Reshaping a nanobody against a Bacteroides Rhs protein

A methionine lies on a strand of the target site, its flexible, greasy side chain offering a binder something to bury. Beside it are small strand residues and an acidic loop. The target is the type IV secretion protein Rhs from Bacteroides, possibly just one domain of it, and the binder is a nanobody. All structures here, and all effects on binding, come from prediction and not from experiment.

Target sequence: MKTLKNLFSIFCFLLATNIAFTSCSSKEEVEEISDYATQVQGVYTGKLYVDNTVIEDPYYITIARISSTVVTVAAEFYDDGMENYNVEYSNGQYYLRSDTSSGITITINGKNITINFLNNAGTMTSFYGKKD

Starting nanobody: QVKLEESGGGLVQAGGSLRLSCAASGRTDSIYIMGWFRQTPGKERELVAAIRWSGGSTHYADSVKGRFTISRDNAKSTVYLQMNSLKPEDTAVYYCAALDLRSPTWYWGPGTQVTVSS

Co-folded model of the target and the binder:
């Protein structure tokens, strides 16, 4: 996935945004809700597609917590094996965001994850999976 | 499952060099990625460098690119961080970390202090 690597090499990491912790002392339920990383962490099993054709089944991706709003997504389709993302919550869904204009979209609704990006050949790669 | 033990931290003058080592033991046959994070007081841990256990591709934070080099010795289950041209801003506790794809958590070492004096 050379195109994915080129798109992701700009960002990486980084700095956990822990703003949710700073207002914390009296809001136990708010801190539990704002620990988005815990809500999305897990192993997801599903199918990998290129232009609506299944190319691998089963396929696995792993989401591992770094902080309350930062996770690692690990999968073989990353050139470096992983990328780090900020976790945001809006309208009943989680979104994993980075600083890059990579074109990757990662959304989580309940136990279901959808990942879309353009591969090295310029075709749409999609992962649809479910948290184990 | 995986135990990590760092060594090599200490005090060094700005512009100097330091080499960190991290030995992994226990269930090391399923490690996917190893790397180094660092943390200063009042801030979250940040990734410094990572290396894919198979294939050896590397990843660096922008702030350390060109100065730090991560490497591995798979036979010894050990990862190294060569830190050159150190700056006071590199002062932190450095944590070795390992990721197994099927256990969705980072395993952390106890950390080693690196202090860069001006």

Residues are numbered sequentially along each chain, without an antibody numbering scheme. At the start, the binder's W106 in CDR3 lies across target A64, T72 and the methionine, M82, while CDR1 and CDR2 meet the acidic loop from target E76 to G81. Each step applies a few changes to the running best, initially this starting design. Changes are always on the binder.

Step 1 combines I33L, T105S and W106K, and predicted affinity is much lower. The variant cannot be placed reliably on the target. In the starting design, I33 in CDR1 rests on target G81 and M82, T105 only grazes target A64, and W106 adds a hydrogen bond to target T72 to its broad contact. A thin, charged lysine seems a poor substitute for that ring, though the three changes cannot be separated.

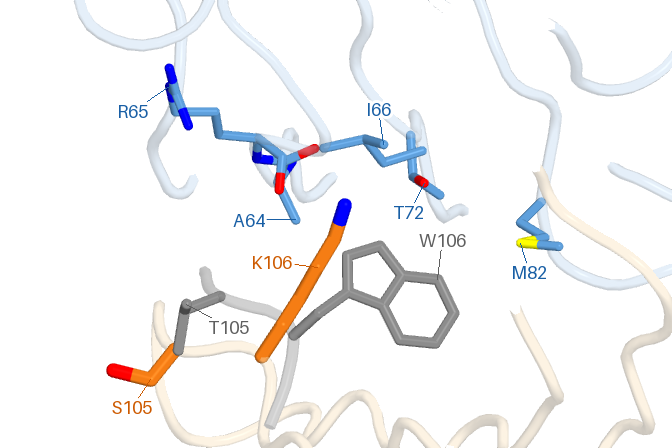
W106K and T105S laid onto the earlier pose near target A64, T72 and M82, with old side chains gray, new ones orange and target residues blue. Dashes in these pictures mark polar contacts in a single prediction; the discussion ignores those that don't recur across predictions.

Step 2 tries Y32W, L101T and R102Y, giving lower predicted affinity. Y32 in CDR1 hydrogen-bonds to the backbone of target A75 and G81; tryptophan still lies against target A74 and E76 but keeps only the G81 bond. In CDR3, position 101 loses target T62 and A74, and position 102 loses target Y60. The cost may be spread over both loops.

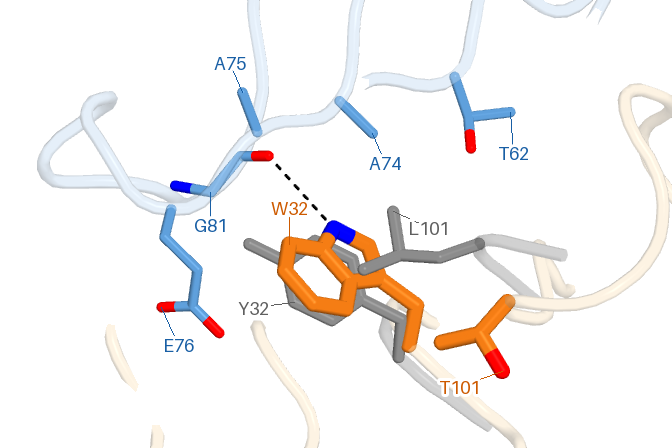
Y32W and L101T beside target T62, A74, A75, E76 and G81.

With R52Y and W106Q in step 3, predicted affinity falls far below the running best, and no dependable binding mode emerges. R52 in CDR2 had formed a salt bridge with target E76, which neutral tyrosine cannot do. Glutamine can hydrogen-bond but lacks the nonpolar face of W106. Either loss could matter.

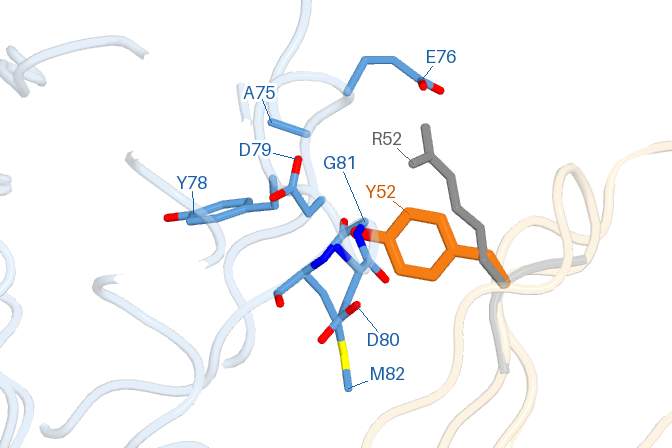
R52Y laid onto the earlier pose by the target loop holding E76, D80 and G81.

Step 4 brings I33L, P104I and W106Y, and predicted affinity is much lower. Leucine 33 keeps target M82 but leaves G81, while isoleucine 104 meets target G42 and V43 as proline did. Tyrosine 106 retains the hydrogen bond to target T72 and reaches I66, yet gives up A64 and M82. The binder's framework L47 also leaves that methionine. This suggests that the hydrogen bond alone is not enough, and that covering M82 counts.

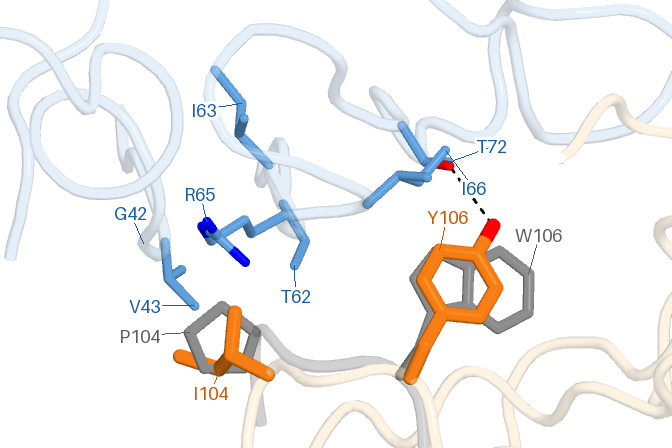
W106Y and P104I near target G42, V43, I66 and T72.

For R52L and P104E, in step 5, predicted affinity is far lower. The complex is too uncertain for new contacts to be read. Leucine removes the positive charge facing target E76, and glutamate puts a negative one where proline lay against target G42 and V43, an uncharged patch that probably offers it little compensation.

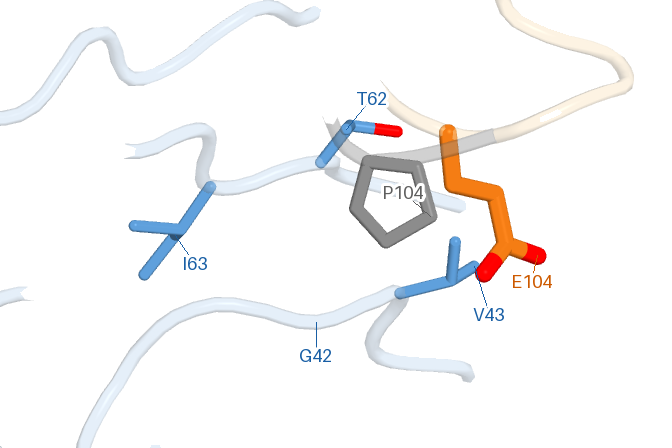
P104E laid onto the earlier pose beside target G42, V43 and T62.

Step 6 makes I33P, T58A and L101I. Predicted affinity drops sharply, with no settled placement. T58 in CDR2 had hardly reached target D80, so the other changes are likelier suspects. Proline may distort CDR1 where it meets target G81 and M82, and isoleucine branches right next to a backbone that had hydrogen-bonded to target T62.

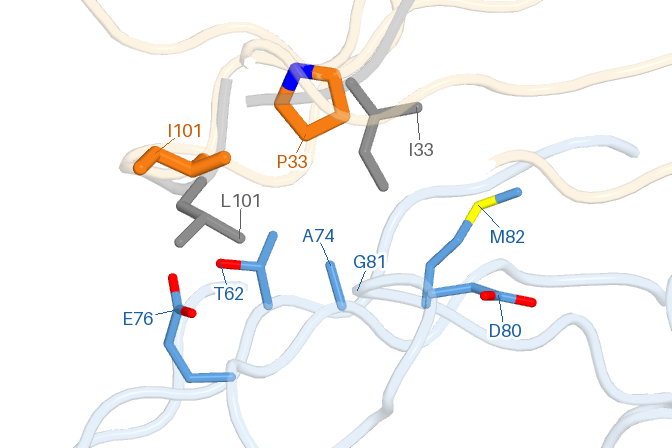
L101I and I33P laid onto the earlier pose near target T62, A74, G81 and M82.

R52H, H59Y and R102Y make up step 7, whose predicted affinity is much lower and whose docking is unreliable. The old side chains held target E76, D80 and Y60 respectively. Histidine is shorter than arginine and mostly neutral, and tyrosine may be too long to repeat the hydrogen bond from H59, so CDR2 plausibly loses its hold on the acidic loop.

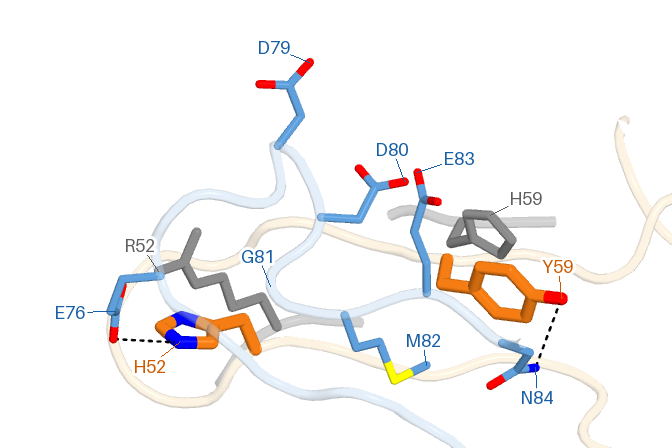
R52H and H59Y near target E76, D79, D80 and G81.

Step 8 introduces A50Y, S57F and L101N, and predicted affinity is higher. In CDR2, alanine 50 had scarcely reached target M82. Tyrosine fills that gap, lying against target D80 and M82 and hydrogen-bonding to D80 and to the M82 backbone. Phenylalanine 57 also leans on target D80, whereas asparagine 101 only brushes target T62. Elsewhere, binder R52 and P104 gain hydrogen bonds involving the target's Y78 and Q41, and binder L47 leaves the methionine. The tyrosine looks the likeliest contributor, although it is not tested alone. All three changes enter the running best.

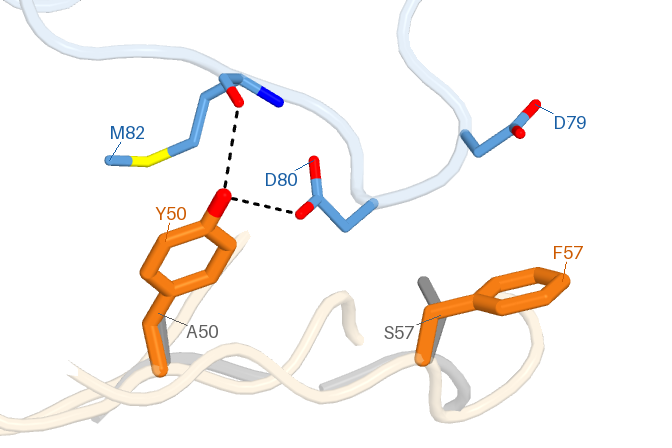
A50Y and S57F against target D79, D80 and M82.

In step 9, Y50I, R102L and T105I leave predicted affinity much lower, without a trustworthy complex. Isoleucine cannot make the hydrogen bonds of Y50 to target D80 and M82. The CDR3 changes put greasy side chains where arginine met target Y60 and threonine skimmed target A64, and their share of the loss is unknown.

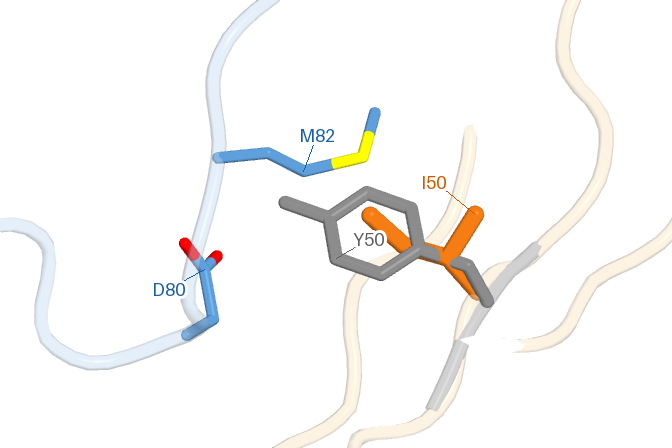
Y50I laid onto the earlier pose beside target D80 and M82.

Step 10 tests I33K, F57D and P104F; predicted affinity is far lower, and the binder finds no clear position. Lysine brings a charge to the nonpolar contact with target M82, aspartate would face the like charge of target D80, and phenylalanine may crowd the close approach to target Q41 and G42. Any of these could be responsible.

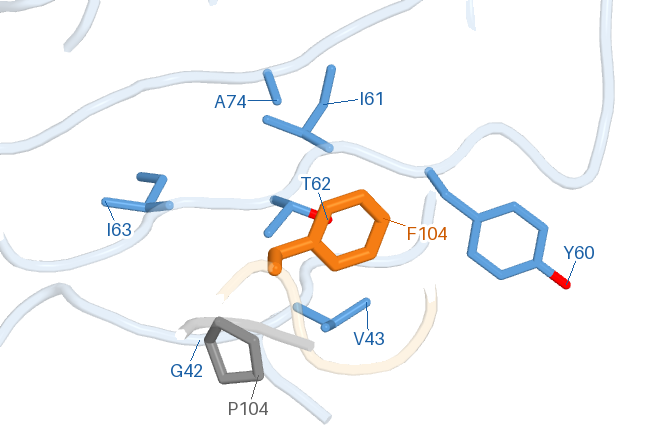
P104F laid onto the earlier pose near target G42, V43 and T62.

With G55D and N101L, step 11 has higher predicted affinity. The restored leucine sits against target T62, which asparagine had only brushed, while position 55 in CDR2 makes no lasting contact before or after. Binder P104 also reaches target T62, and Y50 shifts its hydrogen bond with target D80 to that residue's backbone. Binder Y32 gives up its bond to target A75, and I33 leaves target G81. A snugger fit around T62 may explain the gain, though an indirect effect of D55 is possible. Both changes are carried forward.

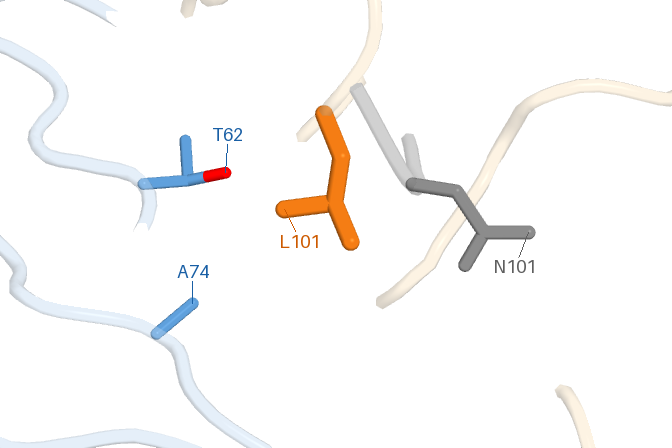
N101L beside target T62 and A74.

Step 12 pairs L99Y with L101D, and predicted affinity is much lower, with the arrangement left unresolved. L99 in CDR3 sits just at the edge of contact with target A64, T72, A74 and M82, a space that may be too tight for tyrosine. Aspartate replaces the leucine on target T62 with a charge that is likely costly to bury.

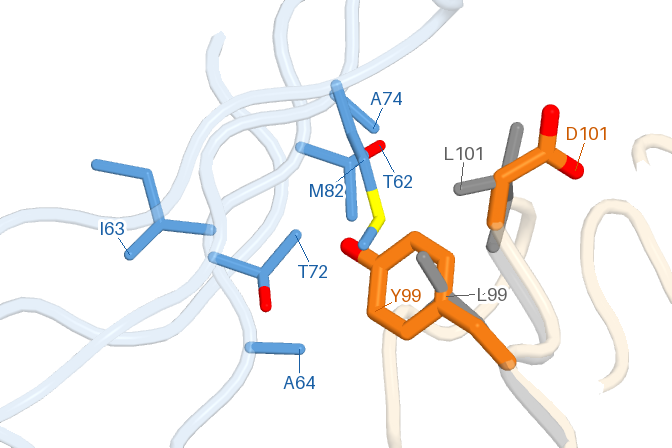
L99Y and L101D laid onto the earlier pose near target T62, A64, T72, A74 and M82.

Predicted affinity for Y32Q, Y50R and W106A, in step 13, is far lower, and no credible complex forms. Three aromatic rings go at once: one from target A74 and G81, one from D80 and M82, and one from A64, T72 and M82. Arginine might seem to suit the acidic loop, but any such benefit does not rescue this combination.

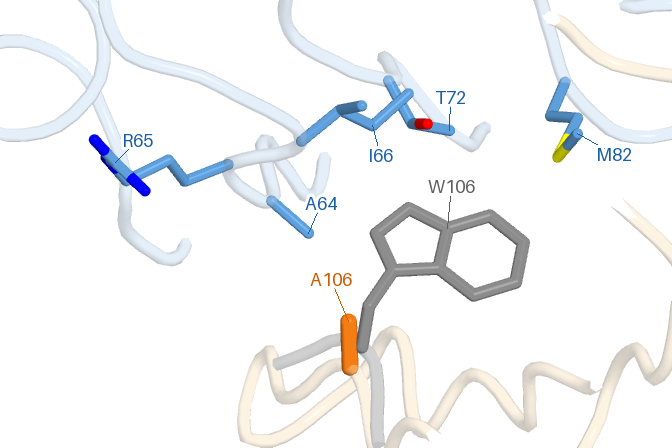
W106A laid onto the earlier pose over target A64, T72 and M82.

Step 14 applies Y50I and L99T. Predicted affinity is much lower, and the placement is uncertain. Threonine shortens a side chain that had only slight contact with the target, while isoleucine again removes the ring and hydroxyl facing target D80 and M82. Two losses with different partners point toward Y50I, without isolating it.

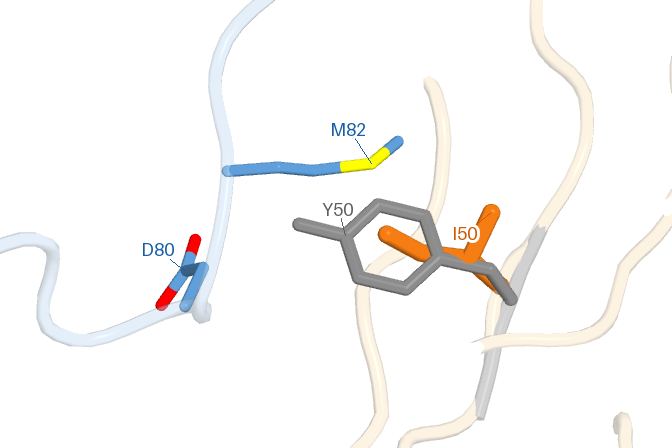
Y50I laid onto the earlier pose next to target D80 and M82.

F57S, D100E and P104A, in step 15, yield higher predicted affinity. Alanine 104 gives up proline's contacts with target V43 and T62 but stays against G42 and makes a backbone hydrogen bond to Q41, so a small residue seems to suit this spot. Serine 57 nearly lets go of target D80, suggesting the phenylalanine was dispensable. Position 100 has no stable contact either way. Binder R52 now lies along target D80 and G81, and Y50 regains its bond to the target's M82 backbone. This variant becomes the running best.

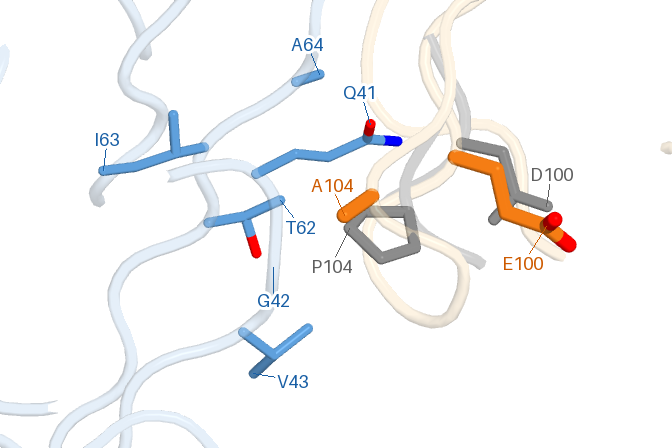
P104A and D100E near target Q41, G42, V43 and T62.

Step 16 uses Y32T, R102Y and T105S, and predicted affinity falls steeply. Threonine 32 loses the hold tyrosine had on target A74 and G81, the binder shifts, and its L101 leaves target T62. Tyrosine 102 only skims target V43, as arginine did. Serine 105 gains a hydrogen bond to target Q41, apparently too little to offset the rest.

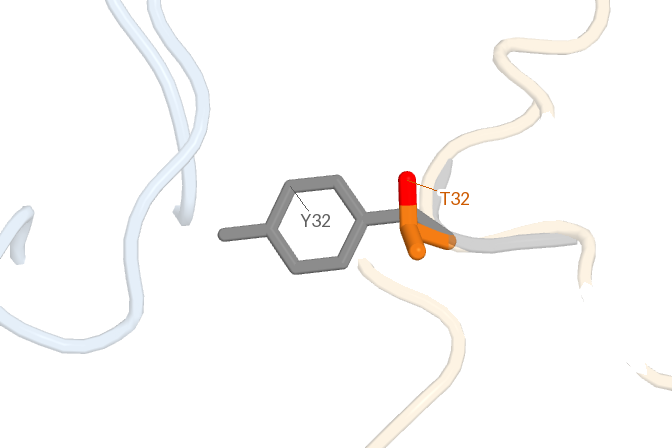
Y32T with the old binder laid onto the new pose, where no target residue is close enough to be drawn.

In step 17, L101Y and A104Y give much lower predicted affinity and no convincing fit. Leucine had rested on target T62, and alanine had tucked against target G42 with its backbone bonded to Q41. Two large rings probably hold CDR3 too far from these strands.

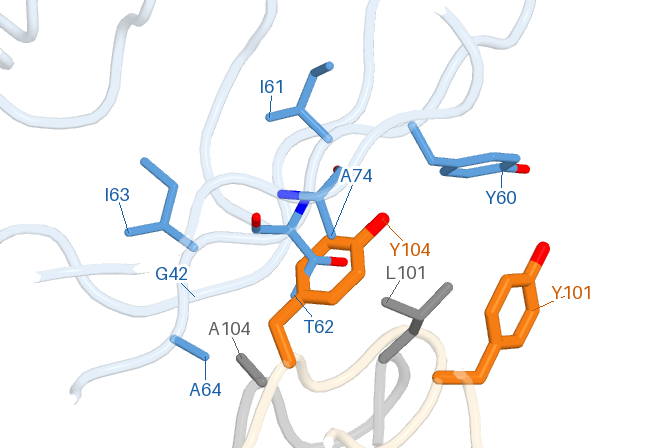
A104Y and L101Y laid onto the earlier pose near target G42, T62 and A74.

Step 18 makes Y32V and Y50F, for a predicted affinity far below the running best. Valine 32, like threonine before it, fails to stay in touch with the target. Phenylalanine 50 still covers target M82, but without a hydroxyl it loses both backbone hydrogen bonds and its contact with D80. The ring alone seems insufficient, although Y32V may account for much of the drop.

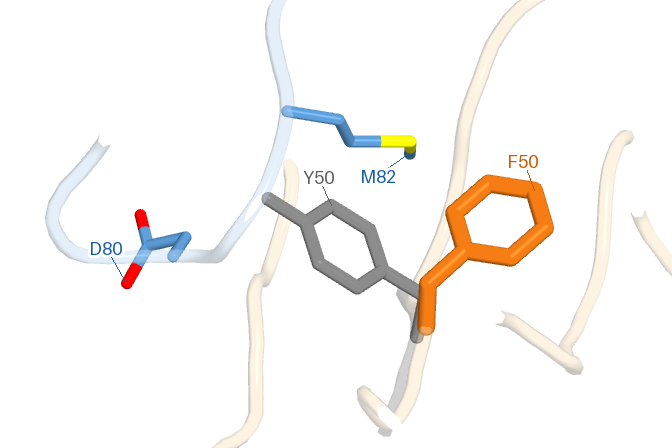
Y50F beside target D80 and M82.

The best design overall comes from step 15. It differs from the start by A50Y, G55D, D100E and P104A, its modelled interface is confident, and its predicted affinity is much higher.

Final nanobody: QVKLEESGGGLVQAGGSLRLSCAASGRTDSIYIMGWFRQTPGKERELVAYIRWSDGSTHYADSVKGRFTISRDNAKSTVYLQMNSLKPEDTAVYYCAALELRSATWYWGPGTQVTVSS

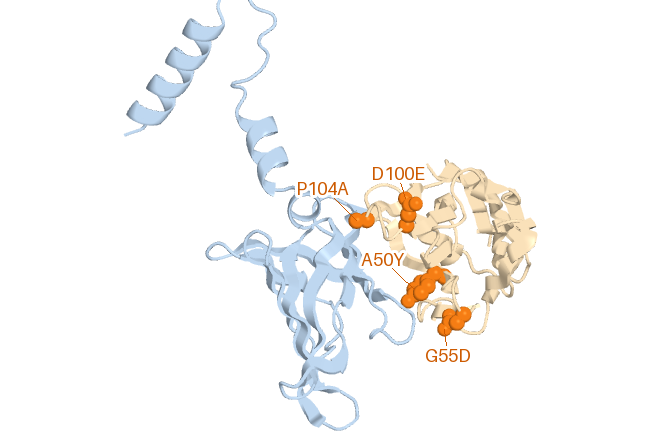
The final complex, with the target pale blue, the binder pale orange and side chains that differ from the start as orange spheres.

The predictions favor a binder that surrounds target M82 with nonpolar and aromatic side chains, here I33, L47, Y50 and W106, while hydrogen-bonding to the neighbouring loop. Tryptophan at 106 spans target A64, T72 and M82. Tyrosine at 50 adds bonds to the target backbone at D80 and M82, and tyrosine at 32 covers target A74 and bonds to G81. Binder R52 and H59 supply hydrogen-bond donors for target D79 and D80, and framework F37 and W108 cover target I66.

Along the target's strands, the predictions favor modest side chains: leucine at 101 against T62, and alanine at 104 beside G42. They argue against bulk or negative charge at those two positions, against shrinking the aromatic residues at 32, 50 and 106, and against removing R52. Since every step combines changes, these preferences remain inferences from the computed pattern.